Designing a helical minibinder for FlaF

How can a small protein cover greasy side chains while satisfying the charged groups beside them? That is the problem posed by this largely helical site on the flagellar biosynthesis regulator FlaF, where hydrophobic and acidic residues lie close together.

The target sequence is: MSEALLSAQASTPVQPGASAPRPAGVNAYARRRSAKQQEAEVFARATRSLREAMGTDPAPMAVARAVADNRRLWDAVNIAVMDPTNQLPRELRAQIASIARAVLRECGEEKPDLSFIADMNEQVAGGLWS

The starting binder, 77 residues long, is: MKKSKEERRKERKREVMREMLEFFEYALKWIKSELEELRKERRENGEEGDEEEEENLAAAYDWFKDAYKKAVKKYFQ

This is the structural model for those sequences.
């Protein structure tokens, strides 16, 4: 999946005479654009799962599945920001990890606050992966 | 009895929201810096193909600015 998107990036416009070597920061950010779109879609799906489970009289299994999906999502976020090849600034990575840990802690509560988790998803993902 | 479990949980959520405001502040600063560098490179190199990237960064900046205001209003009013 991600490799097909990387192939699309590799077919970027031909600029033979430009001989513009990719500036590290800008080109790396552009290459991650397709991965950003995939991550934004994962966040949107996980958030929708929570909001559907927040309806009147939700099925217990729907709540459990929504929480599990969001645990998996924020586990992946935490792993991604701890990866030393991550291009984000160190301070930003540390703050995202702290937020991820807080969300994961809420997911482990007996009665997780689904609204809180959905808010965190929506506000963070919209900015990072839009 | 003691400090209620619910009261301590509420306090922890407030602390998380405060951390989120700090995250938004750092994100805004970082994106603004990236935008300035991108715009400078376009002026110096005449590269027009990066306009979409500039628009995406500007949209992210606006998003975090709005998220900051909403979080202050919702959790610290």
């Amino acid at each position: 999946m991600s490799e097909a998107l990387l192939s699309a990036q590799a077919s970027t416009p031909v600029q033979p005479g430009a001989s513009a070597p990719r500036p590290a920061g800008v080109n790396a950010y552009a290459r991650r654009r397709s991965a950003k779109q995939q991550e934004a879609e994962v966040f949107a799906r996980a958030t929708r799962s929570l909001r559907e489970a927040m309806g009147t009289d939700p099925a217990p299994m729907a709540v459990a599945r929504a929480v599990a999906d969001n645990r998996r999502l924020w586990d992946a976020v935490n792993i991604a920001v701890m990866d030393p090849t991550n291009q984000l600034p160190r301070e930003l990575r540390a703050q995202i990890a702290s937020i991820a840990r807080a969300v994961l802690r809420e997911c482990g509560e007996e009665k997780p606050d689904l609204s809180f988790i959905a808010d965190m998803n929506e506000q963070v993902a919209g900015g990072l992966w839009s | 009895m003691k400090k209620s479990k619910e009261e301590r949980r509420k306090e922890r959520k407030r602390e998380v929201m405060r951390e989120m405001l700090e995250f938004f502040e750092y994100a805004l600063k970082w994106i603004k810096s990236e935008l300035e560098e991108l715009r400078k490179e376009r002026r110096e190199n005449g590269e027009e193909g990066d306009e979409e990237e500039e628009e995406n960064l500007a949209a992210a900046y606006d998003w975090f600015k709005d998220a900051y205001k909403k979080a202050v209003k919702k959790y610290f009013q």

All structures and outcomes here come from computation, not from measurement. Each mutant is compared with the baseline, the best design so far. Mutations are always in the binder, and target residues are marked as FlaF's.

What happens with Phe23 to Leu, in the first helix?

Result: Predicted affinity is lower, so Phe23 stays. Its ring rests against FlaF's Leu92, Gln95, Ile96 and Ile99. The mutant cannot be placed reliably, but leucine is probably too small to cover this patch.

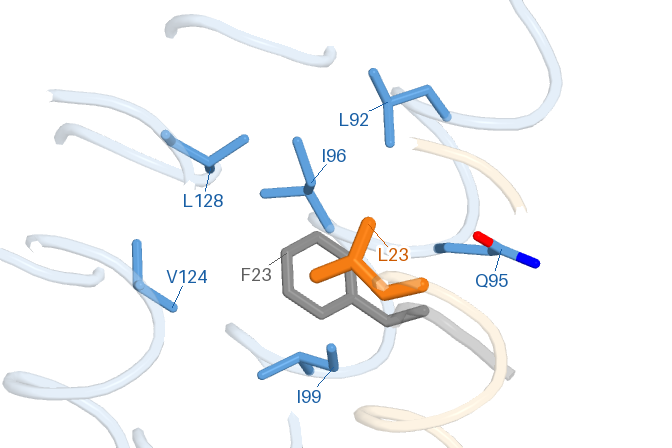
Phe23 to Leu, with the old side chain gray, the new one orange, and FlaF residues, including Leu92, Ile96 and Ile99, blue. In every panel, a dashed line is a polar contact in that particular model; a bond that most other predictions lack is treated as absent in the text.

What about Lys13 to His, Tyr26 to Phe and Arg43 to Lys in the first helix, with Ala60 to Ser in the second?

Result: The set is predicted to strengthen binding and becomes the baseline. His13 trades salt bridges with FlaF's Glu106 and Asp113 for a hydrogen bond to that glutamate. Phe26 still meets FlaF's Glu91 and Leu92, while Lys43 and Ser60 make little or no contact. No single mutation can be credited.

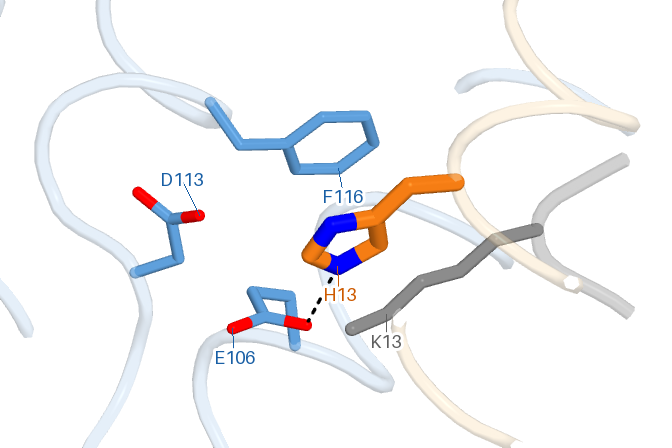
Lys13 to His beside FlaF's Glu106, Asp113 and Phe116.

How does Trp63 to Asn, in the second helix, fare?

Result: Predicted affinity is higher, and Asn63 is kept. Tryptophan lies against FlaF's Gln123, Gly126 and Gly127, whereas asparagine only grazes the surface. The binder's Glu52 gains a hydrogen bond to FlaF's Tyr29, so shedding bulk may let the helix settle differently.

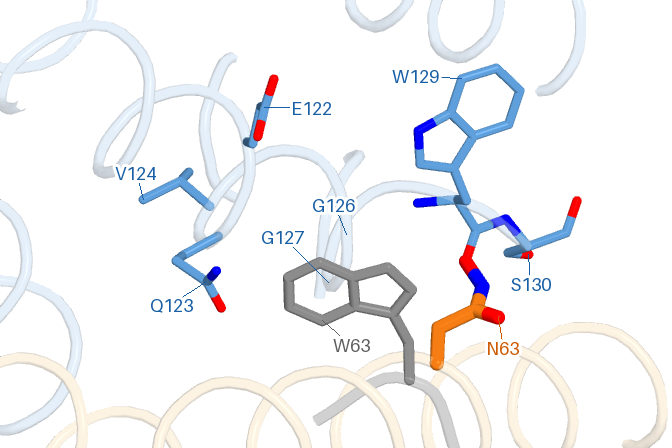
Trp63 to Asn near FlaF's Gln123, Gly126, Gly127 and Ser130.

What follows from His13 to Lys, Phe26 to Tyr and Asn63 to Trp?

Result: These reversions are predicted to weaken binding and are dropped. Lys13 recovers its salt bridges, Tyr26 hydrogen-bonds to FlaF's Glu91, and Trp63 to the backbone of FlaF's Gln123. However, Met17 and Tyr75 lose packing against FlaF's Met120 and Asp119, respectively, which may outweigh the added polar contacts.

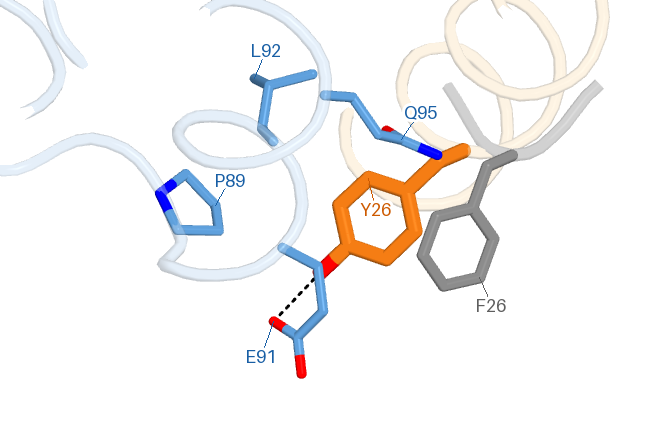
Phe26 to Tyr beside FlaF's Pro89, Glu91, Leu92 and Gln95.

What does Val16 to Leu do in the first helix?

Result: Predicted affinity is far lower, and Val16 remains. Valine nestles among FlaF's Ala102, Phe116 and Met120. The mutant has no dependable bound structure, suggesting that the longer side chain does not fit.

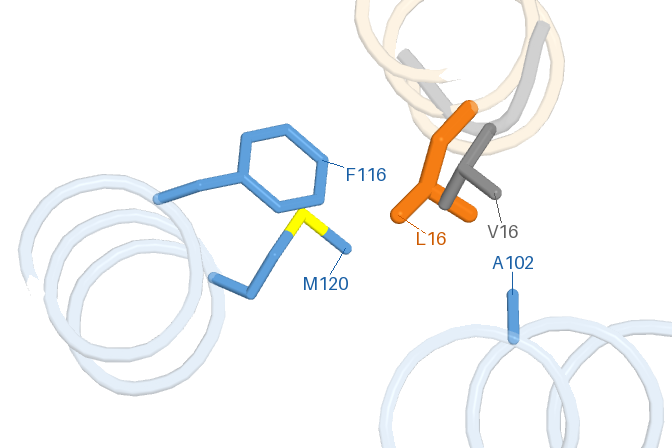
Val16 to Leu among FlaF's Ala102, Phe116 and Met120.

And Asn63 to Met?

Result: This is predicted to weaken binding, so Asn63 stays. Methionine only brushes FlaF's Ser130. Ala27 gains contact with FlaF's Leu92, but Glu52 loses its hydrogen bond. Taken with tryptophan, this suggests that position 63 prefers something small and polar.

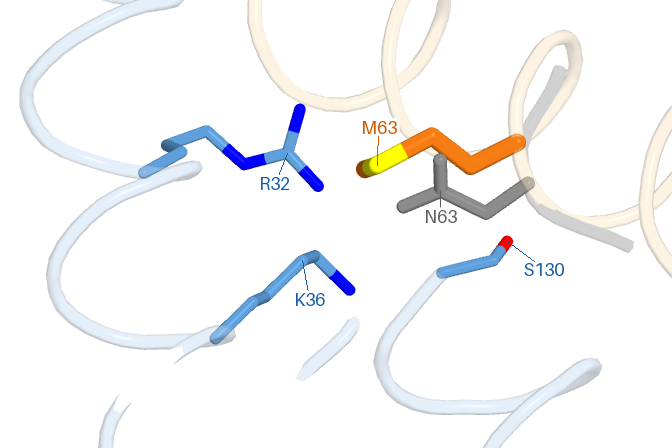
Asn63 to Met near FlaF's Arg32, Lys36 and Ser130, with the old binder overlaid on the new pose.

How do Arg12 to Tyr, Val16 to Ala and Phe23 to Glu combine?

Result: Predicted affinity is much lower, and the baseline stands. No reliable pose emerges. The mutations remove Arg12's salt bridge to FlaF's Glu109, shrink a packed valine and bring charge to a hydrophobic patch, any of which could hurt.

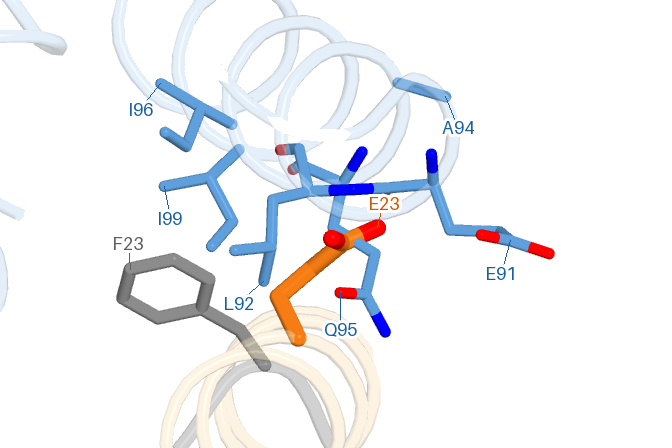
Phe23 to Glu, overlaid on the earlier pose, near FlaF's Leu92, Gln95, Ile96 and Ile99.

What comes of Ala27 to Lys and Ile31 to Leu in the first helix, with Ala71 to Ile in the second?

Result: The trio is predicted to weaken binding and is discarded. Lys27 skims FlaF's Ser130, Leu31 has no lasting contact, and Ile71 leans on FlaF's Gln123. Meanwhile Trp30 loses FlaF's Leu92 and Glu52 loses its hydrogen bond, perhaps because added bulk shifts the binder.

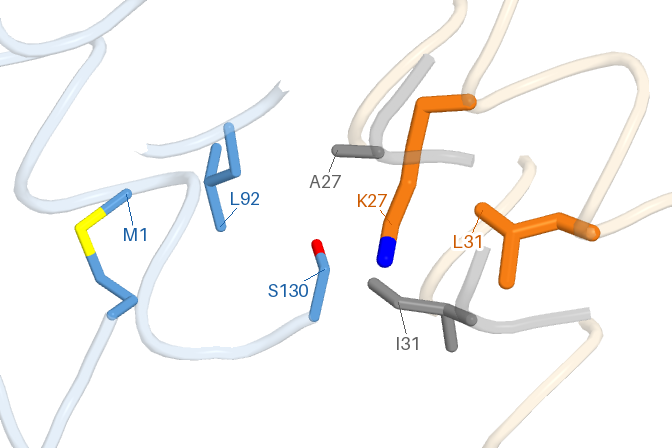
Ala27 to Lys and Ile31 to Leu with FlaF's Met1, Leu92 and Ser130.

What about His13 to Phe, Ala59 to Pro and Lys74 to Leu?

Result: Predicted affinity falls sharply, and none is kept. The mutant's placement is uncertain. Phenylalanine cannot make His13's hydrogen bond, leucine cannot make Lys74's salt bridge to FlaF's Asp119, and proline may distort the second helix.

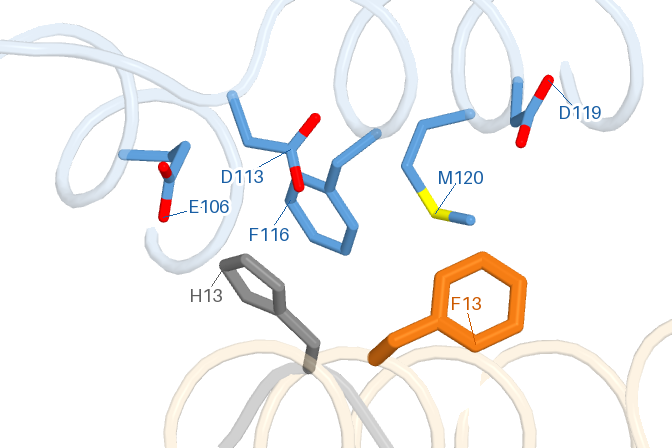
His13 to Phe beside FlaF's Glu106, Asp113 and Phe116.

How does the first helix take Arg9 to Lys, Arg12 to Leu, Glu19 to Val and Phe24 to Trp?

Result: They are predicted to weaken binding greatly, so the baseline holds. There, the arginines pair with FlaF's Glu106 and Glu109, Glu19 hydrogen-bonds to FlaF's Ser98, and Phe24 touches FlaF's Gln123. Without a trustworthy mutant structure, lost polar contacts cannot be separated from crowding by tryptophan.

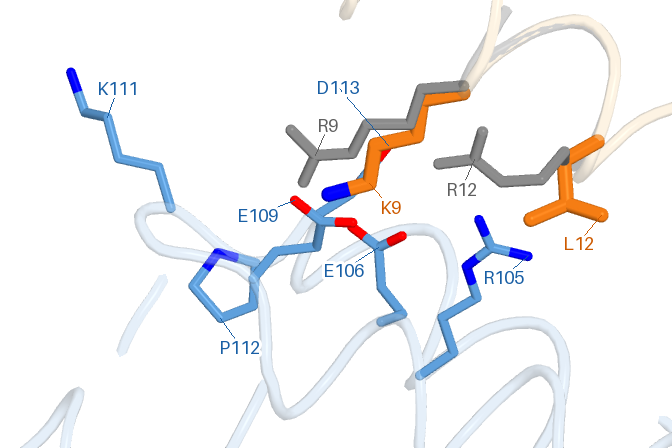
Arg9 to Lys and Arg12 to Leu, overlaid on the earlier pose, near FlaF's Arg105, Glu106 and Glu109.

What is the effect of Met20 to Ala, midway along the first helix?

Result: Predicted affinity is far higher, giving a new baseline. Methionine presses against FlaF's Met120 and Gln123, while alanine hardly reaches the target. His13 gains packing against FlaF's Glu106, and Ser60 gains hydrogen bonds to FlaF's Gly127 and Ser130. A smaller residue plausibly lets both helices sit closer.

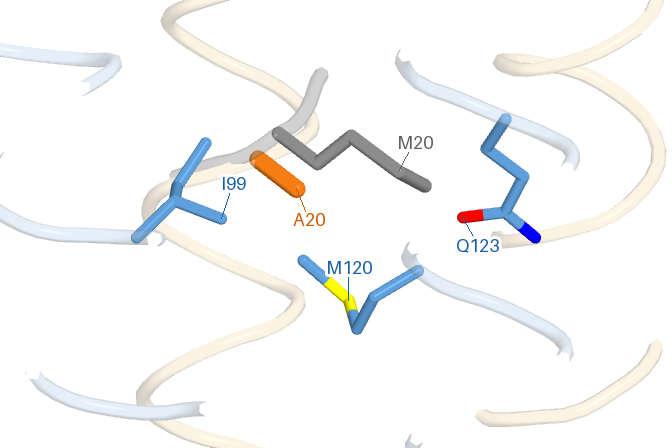
Met20 to Ala beside FlaF's Ile99, Met120 and Gln123.

And Ala67 to Gly, in the second helix?

Result: It is predicted to strengthen binding and is carried forward. Contact with FlaF's Gln123 fades, and Ser60 and Asn63 lose some hydrogen bonds. In exchange, Asn63 meets FlaF's Gly127, Phe64 reaches FlaF's Val124, and Lys70 pairs with FlaF's Glu122. Removing the methyl group may allow a snugger fit.

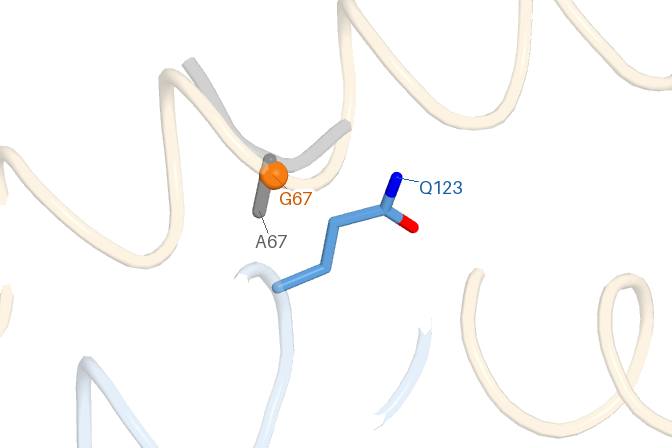
Ala67 to Gly beside FlaF's Gln123.

What happens with Val16 to Leu, Phe64 to Tyr, Gly67 to Asp and Lys74 to Leu?

Result: Predicted affinity is far lower, and the set is rejected. No convincing complex emerges. Leu16 is already unfavorable alone, so the others cannot be judged, though Tyr64 adds a hydroxyl where phenylalanine meets FlaF's Val124, Gly127 and Leu128.

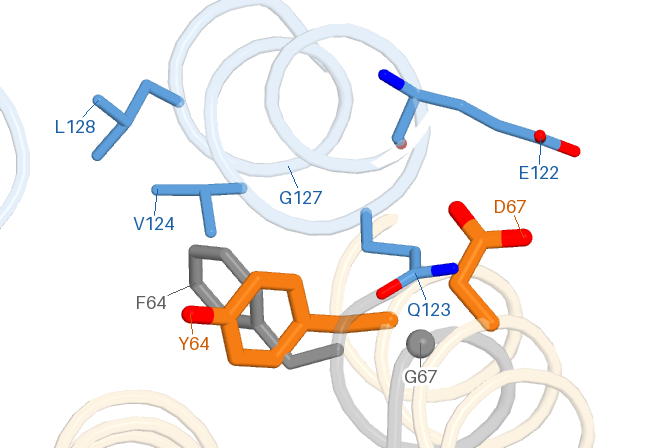
Phe64 to Tyr and Gly67 to Asp, overlaid on the earlier pose, near FlaF's Gln123, Val124 and Leu128.

How do Arg9 to Lys, His13 to Lys, Glu52 to Gln and Ser60 to Ala fare?

Result: They are predicted to weaken binding severely and are dropped. The pose is unresolved. Alanine cannot keep Ser60's hydrogen bond to the backbone of FlaF's Gly127, and the lysines may disturb bonding around FlaF's Glu106, but the contacts do not explain so large a loss.

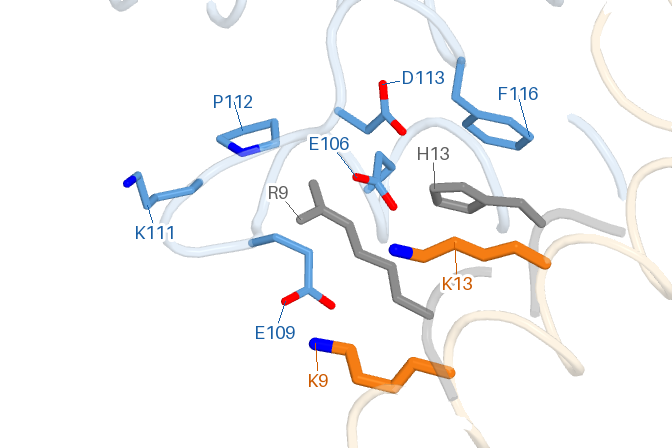
His13 to Lys and Arg9 to Lys, overlaid on the earlier pose, near FlaF's Glu106, Lys111 and Asp113.

What about Lys3 to Leu in the opening loop, with Arg9 to Gln and Glu19 to Met?

Result: Predicted affinity is higher, and all three join the baseline. Gln9 replaces a salt bridge to FlaF's Glu106 with a hydrogen bond and still holds the backbone of FlaF's Lys111. Met19 rests against FlaF's Ser98, and Leu3 has no stable contact. Elsewhere, Lys5 pairs with FlaF's Glu110, and Asn63 bonds to the backbone of FlaF's Glu122 and Gln123. Which mutation matters is unknown.

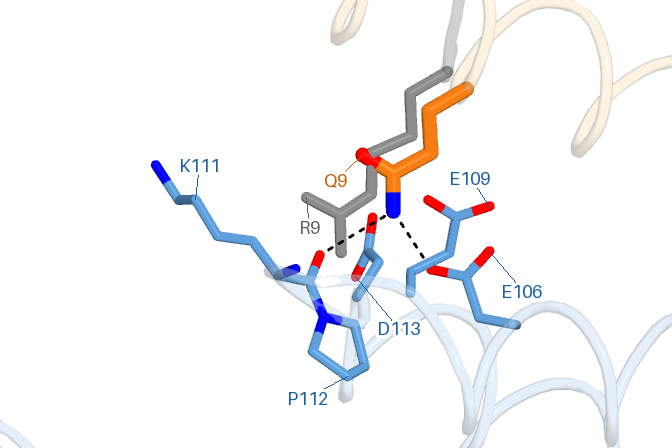
Arg9 to Gln beside FlaF's Glu106, Glu109 and Lys111.

What do Lys5 to Glu, Met17 to Ala and Phe24 to Met do in the first helix?

Result: They are predicted to weaken binding and are not kept. Glu5 forfeits the salt bridge, Ala17 loses FlaF's Phe116 and Met120, and Met24 retains FlaF's Gln123 but not its Val124. Asn63's hydrogen bonds also vanish, so several losses probably add up.

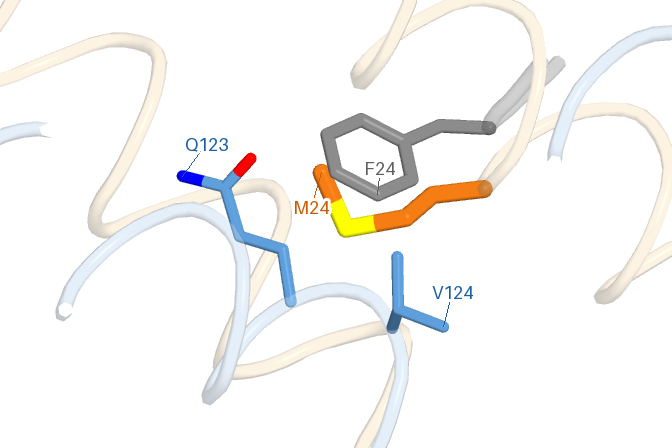
Phe24 to Met beside FlaF's Gln123 and Val124.

The best design carries Leu3, Gln9, His13, Met19, Ala20, Phe26, Lys43, Ser60, Asn63 and Gly67, and its predicted affinity is far higher than the starting binder's.

Its sequence is: MKLSKEERQKERHREVMRMALEFFEFALKWIKSELEELRKERKENGEEGDEEEEENLAASYDNFKDGYKKAVKKYFQ

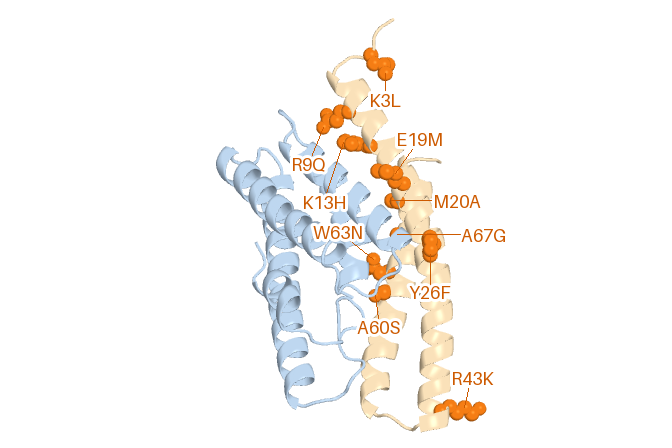
The final complex, with FlaF pale blue, the binder pale orange, and side chains that differ from the start as orange spheres.

What, then, does FlaF want? The predictions favor a hydrophobic strip along the first helix: compact Val16 and flexible Met17 against FlaF's Phe116 and Met120, and aromatic Phe23, Phe26 and Trp30 around FlaF's Leu92. Phe24 and the second helix's Phe64 cover FlaF's Val124.

Around this core, they favor hydrogen-bonding residues at binder positions 9, 13, 60 and 63, and positive charges at 5, 12, 70 and 74 facing the target's acidic groups. The clearest lessons come from single mutations: keep positions 20 and 67 small, avoid leucine at 16 and 23, and avoid bulky hydrophobic side chains at 63.